# What does a DUF1828 protein ask of a nanobody?

Near the C-terminus of our target, a DUF1828 domain-containing protein, sits a phenylalanine where the starting nanobody's binding loops, CDR1, CDR2 and CDR3, all meet. The site around it is mostly helical. Every structure and change in binding discussed here comes from computation, not experiment.

Target sequence: MSLFEKQINHYYNETGLERFNKLYSIEYVTNFEDNEGDGITYSQDVNRGTYSDDGNCIYLLSLETDNWVRVAERICNRYGCELDVDNEELVAKEDYILVQTMLAIYAWIEFKEG

Starting nanobody: QVQLQESGGGLVQAGGSLRLSCTTSGFTDNILLISWFRQAPGEEREFVGAISVEEGNTGYADSVKGRFTISRDNAKNTFYLQMNSLKTEDTAVYYCAALVIYDEENVELEKYWGQGTQVTVSS

The predicted pose of the binder on its target:
């Protein structure tokens, strides 16, 4: 069961526009904010059923430290989330895993800046 | 030794309120995140909400949003879960958890759990 209700249904593009990745994903909008004050979202791959930050959390982490791979890997290990280093994104089997991992990463960023 | 200890659980009527406490001890200002979880019998542990320690940012699962609030006291040793408008489906053992950092250079992290406190909401 998802932690958050779906806010955007998957979109089927019959006109051939280049929003192809949206055809096979469901977007979720949380009530959390990232370290910049922007709302946190994540998506679910319809075919695989896995959840991703779409690289947004990893991007913000990479702006805060050159050591972002280690930070992300260590936090992922504590929550059971996967770091896809090649695609620079978080991937998880369950949305509660992904959400907790993202929150922990943003808390790490806040700690470093404090 | 580091400890997390929940308290404040009990029996309450539907529509009522209850405040849980998570008391931290033995930490050296190295807690990054405090989270609340709950587990009903025969169910998996469910995320309830969290507070970032440095900035105090909070967020909640949709099932409790608008009814539950996480806060911290001035001494910074205790975190609260204020539960309002309680429903029978809120019946569970509630846990707090802390994500803690021990070494910034090597990114050494640990996660600690409390023992839990029972909340029972009667109709």
């Amino acid at each position: 069961m998802s932690l958050f209700e779906k806010q955007i249904n998957h979109y089927y593009n019959e006109t051939g526009l280049e929003r192809f990745n949206k055809l096979y994903s469901i977007e979720y909008v949380t009530n959390f904010e990232d370290n910049e004050g922007d709302g946190i979202t994540y998506s679910q791959d319809v075919n695989r059923g896995t959840y991703s930050d779409d690289g947004n959390c990893i991007y913000l982490l990479s702006l805060e430290t050159d050591n972002w791979v280690r930070v992300a890997e260590r936090i992922c290990n504590r929550y059971g989330c996967e770091l896809d280093v090649d695609n620079e994104e978080l991937v998880a089997k369950e949305d509660y895993i992904l959400v907790q991992t993202m929150l922990a990463i943003y808390a790490w960023i806040e700690f470093k800046e404090g | 030794q580091v400890q997390l200890q929940e308290s404040g659980g009990g029996l309450v009527q539907a529509g009522g309120s209850l405040r849980l406490s998570c008391t931290t001890s033995g930490f050296t200002d190295n807690i990054l995140l405090i989270s609340w979880f709950r587990q009903a019998p025969g169910e998996e542990r469910e995320f309830v909400g969290a507070i970032s320690v440095e900035e105090g940012n909070t967020g909640y699962a949709d099932s409790v949003k608008g009814r539950f609030t996480i806060s911290r006291d001035n001494a910074k040793n205790t975190f609260y879960l204020q539960m309002n408008s309680l429903k029978t489906e809120d019946t569970a053992v509630y846990y707090c958890a802390a994500l803690v950092i021990y070494d910034e250079e090597n990114v050494e992290l640990e996660k600690y759990w409390g023992q839990g406190t029972q909340v029972t909401v009667s109709s």

Numbering runs sequentially along each chain and follows no antibody scheme. Each mutant is built on, and compared with, the best design so far, called the reference.

## 1. E54->K/E104->R

In CDR2, E54 rests against the target's E110, F111 and G114. In CDR3, E104 touches target F111 and forms a salt bridge with K112. What happens if both charges are reversed?

Prediction: The mutant ranks about level, so the reference stays. K54 only grazes target E110. R104 pairs with target E64 and hydrogen-bonds to the backbone of W108, I109 and F111, but lies near the positive K112. Binder S52 and N57 lose their hydrogen bonds to target E110, so gains and losses may cancel.

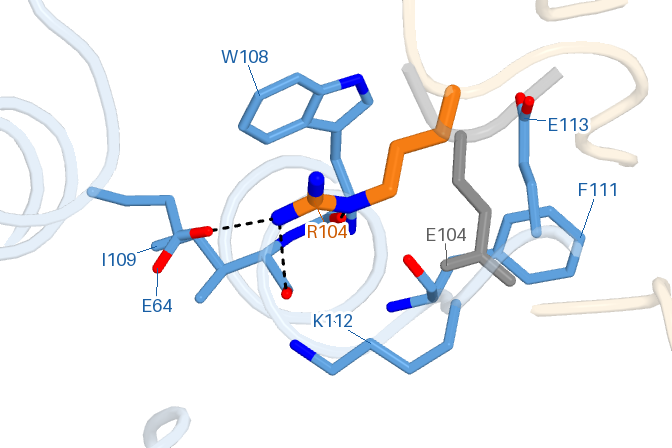
E104->R, with the old binder laid onto the new pose, the old side chain gray, the new orange, and target E64, W108, I109, F111, K112 and E113 blue. The close-ups each come from a single predicted structure, whose polar contacts are dashed; only those that persist from model to model count as bonds in the text.

## 2. E54->R/E110->W

The binder has its own E110, in CDR3, which forms a salt bridge with target R78. What if it becomes tryptophan while E54, beside target E110 and F111, becomes arginine?

Prediction: The mutant ranks far worse, and no reliable binding pose emerges. Losing the salt bridge is a plausible cause, though the arginine may share the blame.

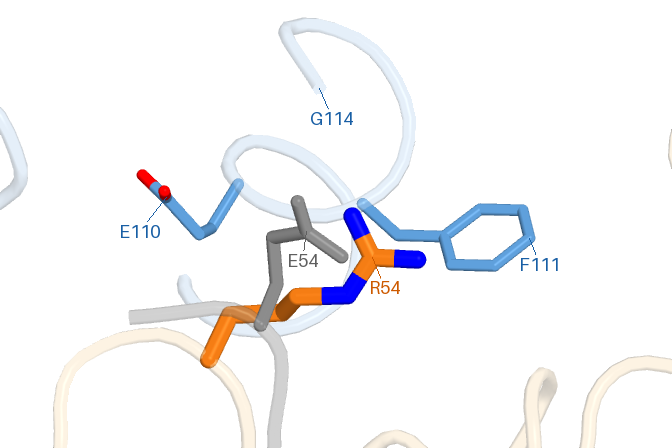
E54->R beside target E110, F111 and G114.

## 3. E54->K/L109->Y

CDR3's L109 lies against target R74 and I75, with a backbone hydrogen bond to R78. How does tyrosine fare here, together with lysine in place of E54 next to target E110?

Prediction: It ranks far worse, with no dependable model of the complex. Since mutant 1 tolerates K54, suspicion falls on the tyrosine, whose ring may not fit against this helix.

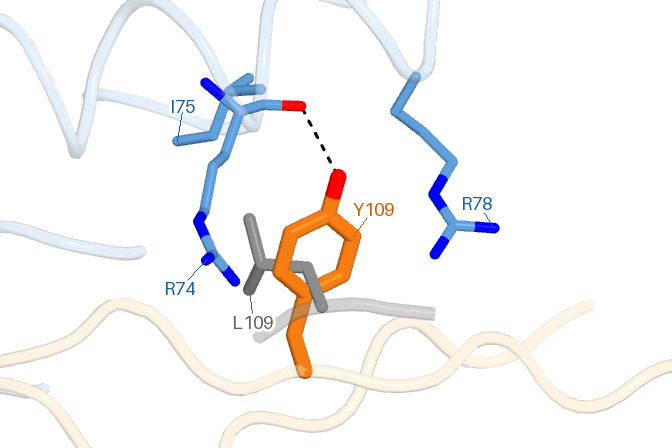
L109->Y with target R74, I75 and R78.

## 4. E108->R/L109->F

CDR3's E108 only brushes target R74, while its neighbor L109 nestles against R74 and I75. What do you expect from arginine and phenylalanine, respectively?

Prediction: The pair is predicted to destabilize the complex greatly, leaving the pose uncertain. Phenylalanine lacks tyrosine's hydroxyl, so ring shape may be the shared problem. R108 could also repel target R74.

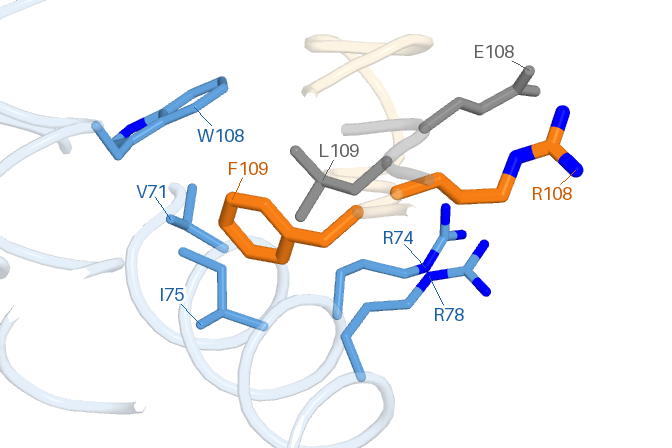
L109->F and E108->R, laid onto the earlier design's pose, with target V71, R74, I75, R78 and W108.

## 5. L33->I/N57->Y

L33 in CDR1 covers target L103, A104 and A107, and N57 in CDR2 hydrogen-bonds to target E110. What follows when they become isoleucine and tyrosine?

Prediction: This mutant ranks far worse and cannot be placed with confidence. Isoleucine branches closer to the backbone and may sit poorly on that hydrophobic patch, or tyrosine may be too large to replace asparagine.

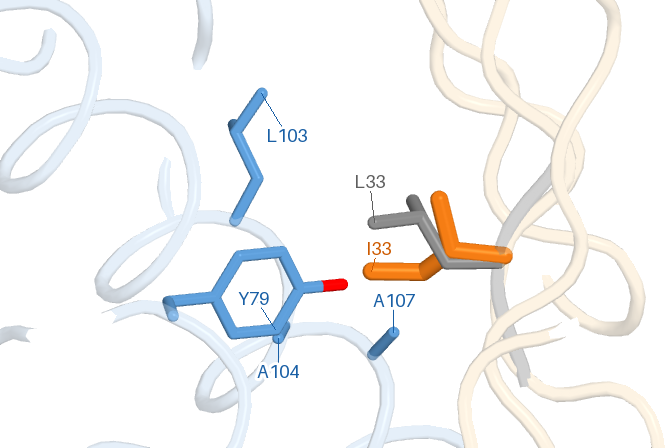
L33->I, laid onto the earlier design's pose, with target Y79, L103, A104 and A107.

## 6. S52->Y/V107->N

CDR2's S52 hydrogen-bonds to target E110. CDR3's V107 contacts target R70, V71 and R74, and its backbone bonds to R74. Suppose the serine turns aromatic and the valine polar: which way does the ranking go?

Prediction: It ranks far worse, and the binder's position is unresolved. Asparagine probably suits the valine's nonpolar contacts poorly, while tyrosine may crowd the serine's site.

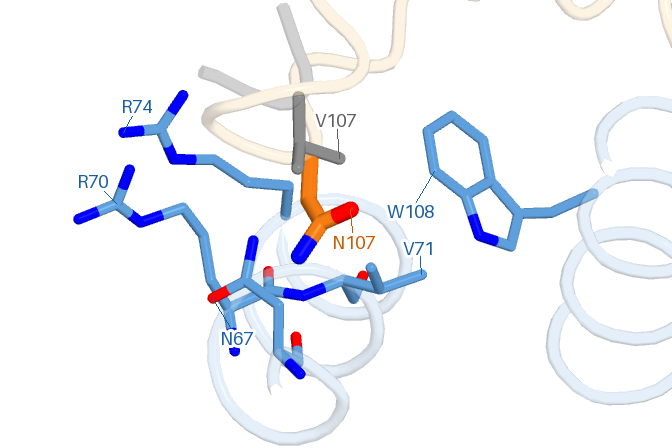
V107->N, laid onto the earlier design's pose, with target N67, R70, V71, R74 and W108.

## 7. E54->R/I101->R

Both E54 in CDR2 and I101 in CDR3 lean on target F111. What does arginine do at both positions?

Prediction: The mutations are predicted to destabilize the complex severely, and no trustworthy pose results. Replacing a hydrophobic partner of F111 with a charge may be costly. However, R54 also appears in mutant 2 and cannot be cleared.

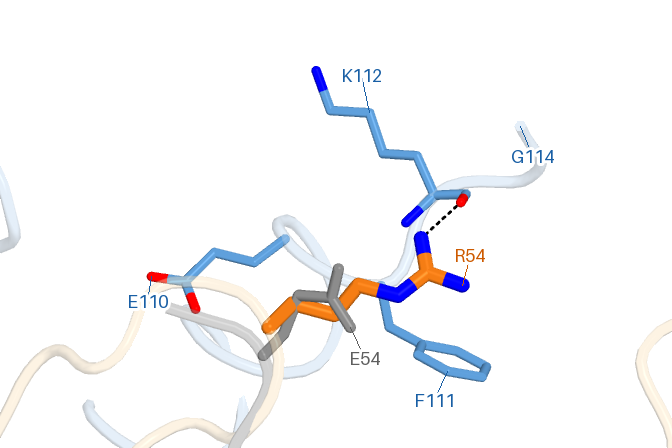
E54->R with target E110, F111, K112 and G114.

## 8. E105->Y/N106->Y

In CDR3, E105 skims target N67 and R70, and N106 makes a backbone hydrogen bond to target R74. How does the loop respond to tyrosine at both?

Prediction: The mutant ranks worse. Y105 still makes only glancing contact, Y106's backbone bonds to target R70 instead, and framework D62 loses its backbone bond to target L3. The rings seem to add little packing and may disturb how the binder sits.

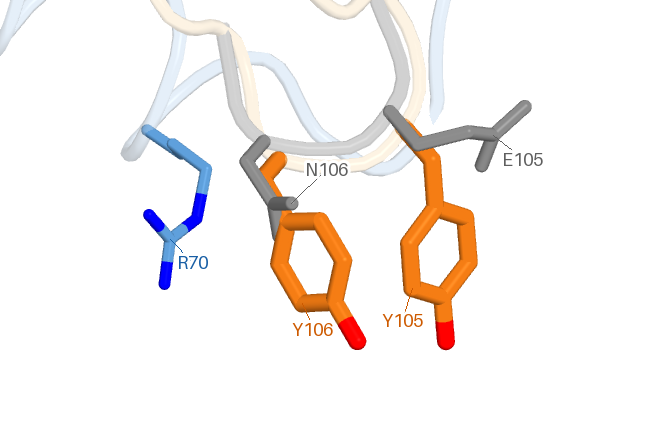
N106->Y and E105->Y near target R70.

## 9. I34->V/E54->K

I34 in CDR1 has no consistent contact with the target, whereas E54 touches target E110, F111 and G114. What if we shorten the first to valine and make the second lysine?

Prediction: The mutant ranks better and becomes the reference. K54 lies against target E110 and G114, V34 stays off the interface, and binder E108 gains a salt bridge with target R74. Lysine plausibly suits an acidic neighbor better than glutamate does. Yet mutants 1 and 3 carry K54 without improving, so either their other mutations mask its benefit or V34 contributes indirectly.

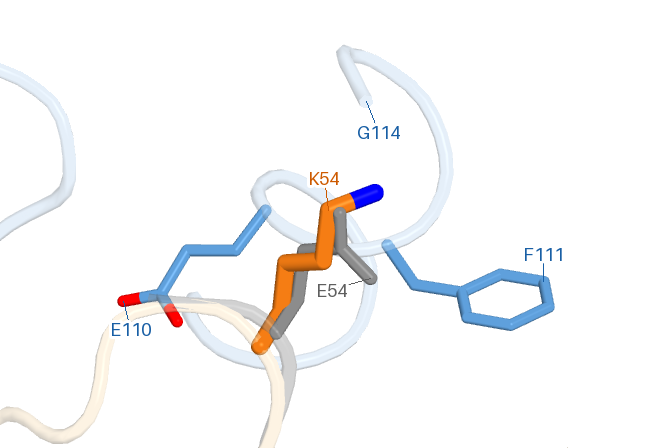
E54->K beside target E110, F111 and G114.

## 10. N106->D/L109->T

In this reference, CDR3's N106 bonds through its backbone to target R70, and L109 still meets target R74, I75 and R78. Where do aspartate and threonine take us?

Prediction: The design ranks far worse, without a convincing pose. Threonine may be too short and polar to replace leucine's packing, although the aspartate's effect cannot be separated.

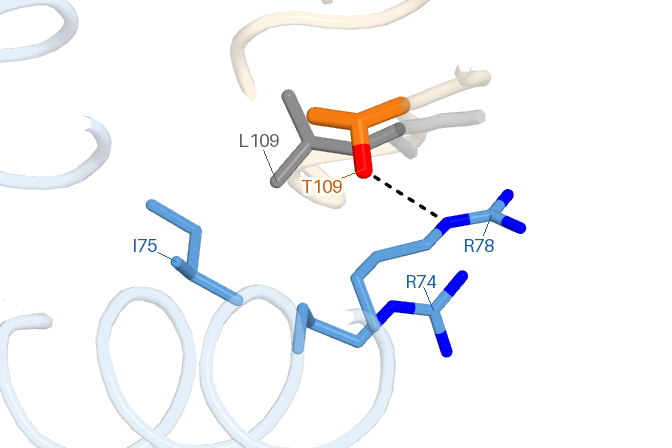
L109->T with target R74, I75 and R78.

## 11. L99->I/L109->Q

CDR3's L99 sits against target Y79 and A104, and L109 against target R74 and I75. What comes of exchanging these leucines for isoleucine and glutamine?

Prediction: The exchange is predicted to destabilize the complex sharply, and its geometry is uncertain. Rings and polar side chains at binder position 109 all accompany large losses. That suggests a need for leucine's shape and hydrophobicity, though each case includes a second mutation.

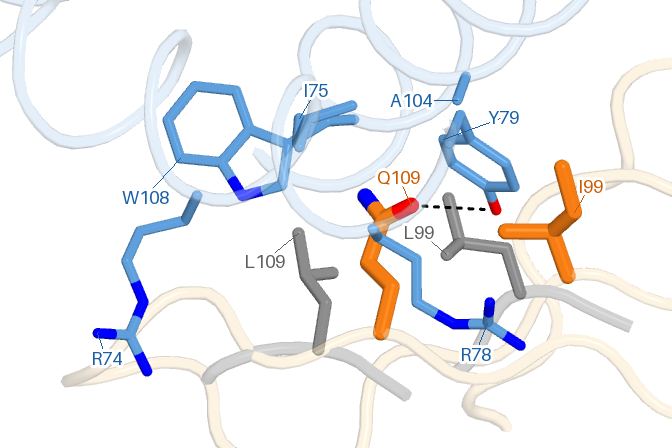
L109->Q and L99->I with target R74, I75, R78, Y79, A104 and W108.

## 12. E104->V/E110->D

CDR3's E104 touches target F111 and pairs with K112, while binder E110 pairs with target R78. What if one acid becomes valine and the other is shortened?

Prediction: These mutations are predicted to stabilize the complex, and both pass into the reference. V104 gives up the salt bridge but packs against target W108, F111 and K112, and D110 keeps the bridge to R78. Binder L109 adds packing on R78 and S35 bonds to target Q100, although framework E44 nears the like-charged target E94. A hydrophobic side chain probably suits the aromatic patch, but the shorter acid may help too.

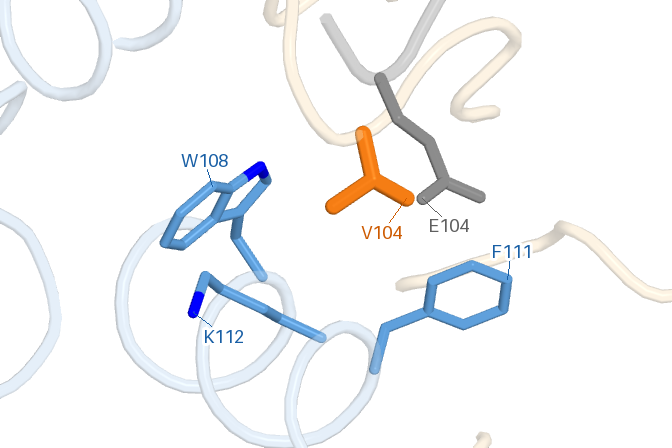
E104->V with target W108, F111 and K112.

## 13. I51->T/V53->A

Neither I51 nor V53, both in CDR2, keeps steady contact with the target. What, if anything, changes with the smaller threonine and alanine?

Prediction: The mutant ranks better and takes over as the reference. Neither new residue engages the target, but the pose shifts. Binder L33 gains target Y79 and Q100, framework F47 trades target F32 for Y96, framework F37 leaves Q100, and E44 moves away from target E94. Local contacts do not explain the gain; a reshaped CDR2 may let the binder settle differently.

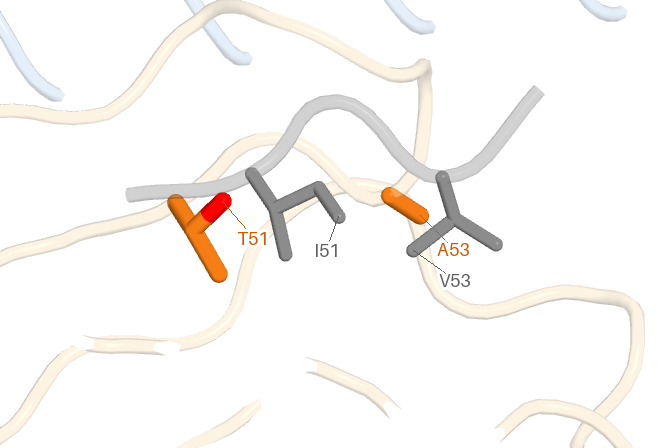
V53->A and I51->T, with no target residue close enough to be drawn.

## 14. S35->R/V107->Y

CDR1's S35 hydrogen-bonds to target Q100, and CDR3's V107 rests among target R70, V71 and R74. How do the larger arginine and tyrosine compare?

Prediction: They rank far worse, and the complex has no well-defined arrangement. Either site may lack room. Taken with mutant 6, this hints that binder position 107 prefers a compact, nonpolar residue.

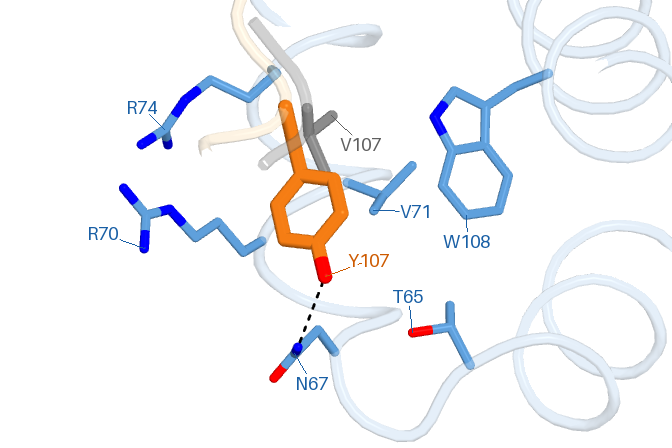
V107->Y with target T65, N67, R70, V71, R74 and W108.

## 15. A50->Y/E105->D

A50 in CDR2 scarcely reaches target Q100, and E105 in CDR3 just grazes target N67. What is the effect of enlarging the first and shortening the second?

Prediction: This mutant ranks worse. Y50 contacts target L103, while D105 has no steady partner. The pose shifts: binder L33 swaps target Y79 and Q100 for A107, binder L32 loses A107, and framework F37 and F47 regain target Q100 and F32, respectively. The tyrosine may partly undo the rearrangement of mutant 13.

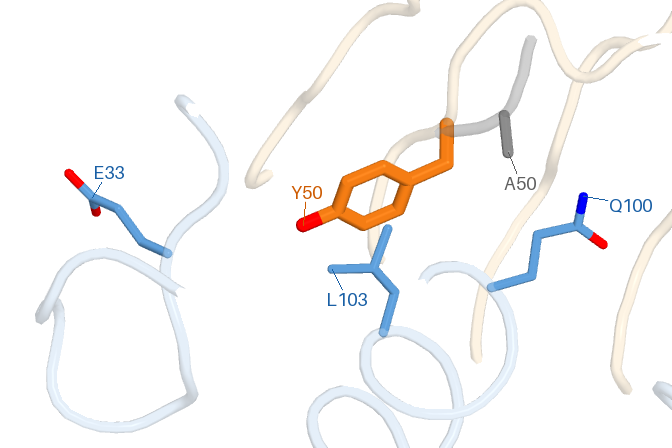
A50->Y with target E33, Q100 and L103.

## 16. S35->R/N106->M

S35 in CDR1 bonds to target Q100, and the backbone of CDR3's N106 to target R70. What happens with arginine and methionine in their places?

Prediction: The pair is predicted to destabilize the complex heavily, with no credible pose. R35 is shared with mutant 14, which points to crowding near target Q100 without proving it.

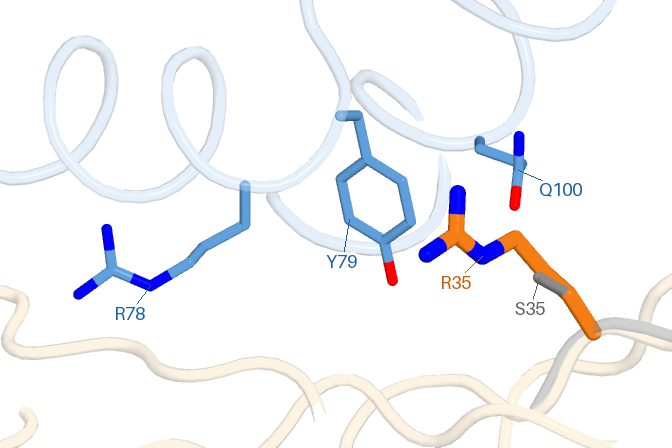
S35->R, laid onto the earlier design's pose, with target R78, Y79 and Q100.

## What does this target want?

The best design is mutant 13, which carries I34->V/I51->T/V53->A/E54->K/E104->V/E110->D and ranks far better than the start.

Final nanobody: QVQLQESGGGLVQAGGSLRLSCTTSGFTDNILLVSWFRQAPGEEREFVGATSAKEGNTGYADSVKGRFTISRDNAKNTFYLQMNSLKTEDTAVYYCAALVIYDVENVELDKYWGQGTQVTVSS

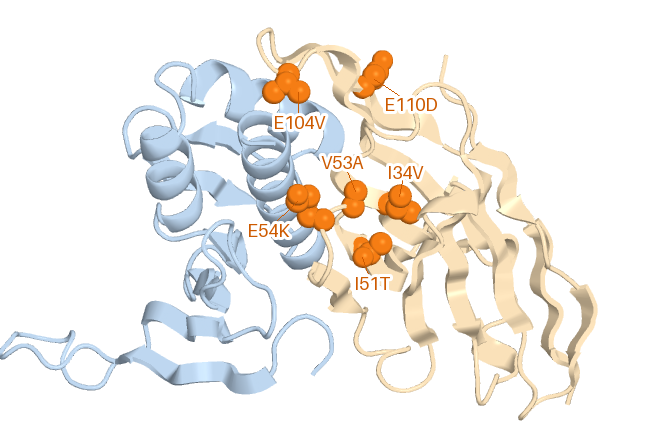
The whole final complex, with the target pale blue, the binder pale orange and the side chains that differ from the start as orange spheres.

The predictions favor a CDR3 that lays aliphatic side chains, L99, V107 and L109, along the target helix from R70 to Y79. Backbone hydrogen bonds to that helix's arginines secure the loop, along with an acid at binder position 110 facing target R78. On the target's W108 and F111, they favor hydrophobic partners: L32, I101 and V104.

Elsewhere, the favored binder has L33 against target Y79, Q100 and L103, a small polar S35 bonding to Q100, and K54 in a salt bridge with target E110. Its framework aromatics F37 and F47 cover target Y96, and CDR2 stays small at positions 50 to 53.

Because the mutations come in pairs, these preferences remain inferences. The predictions argue against rings or polar residues at binder positions 107 and 109, arginine at 35, 54 or 101, bulk at 50 or 52, and loss of the acid at 110.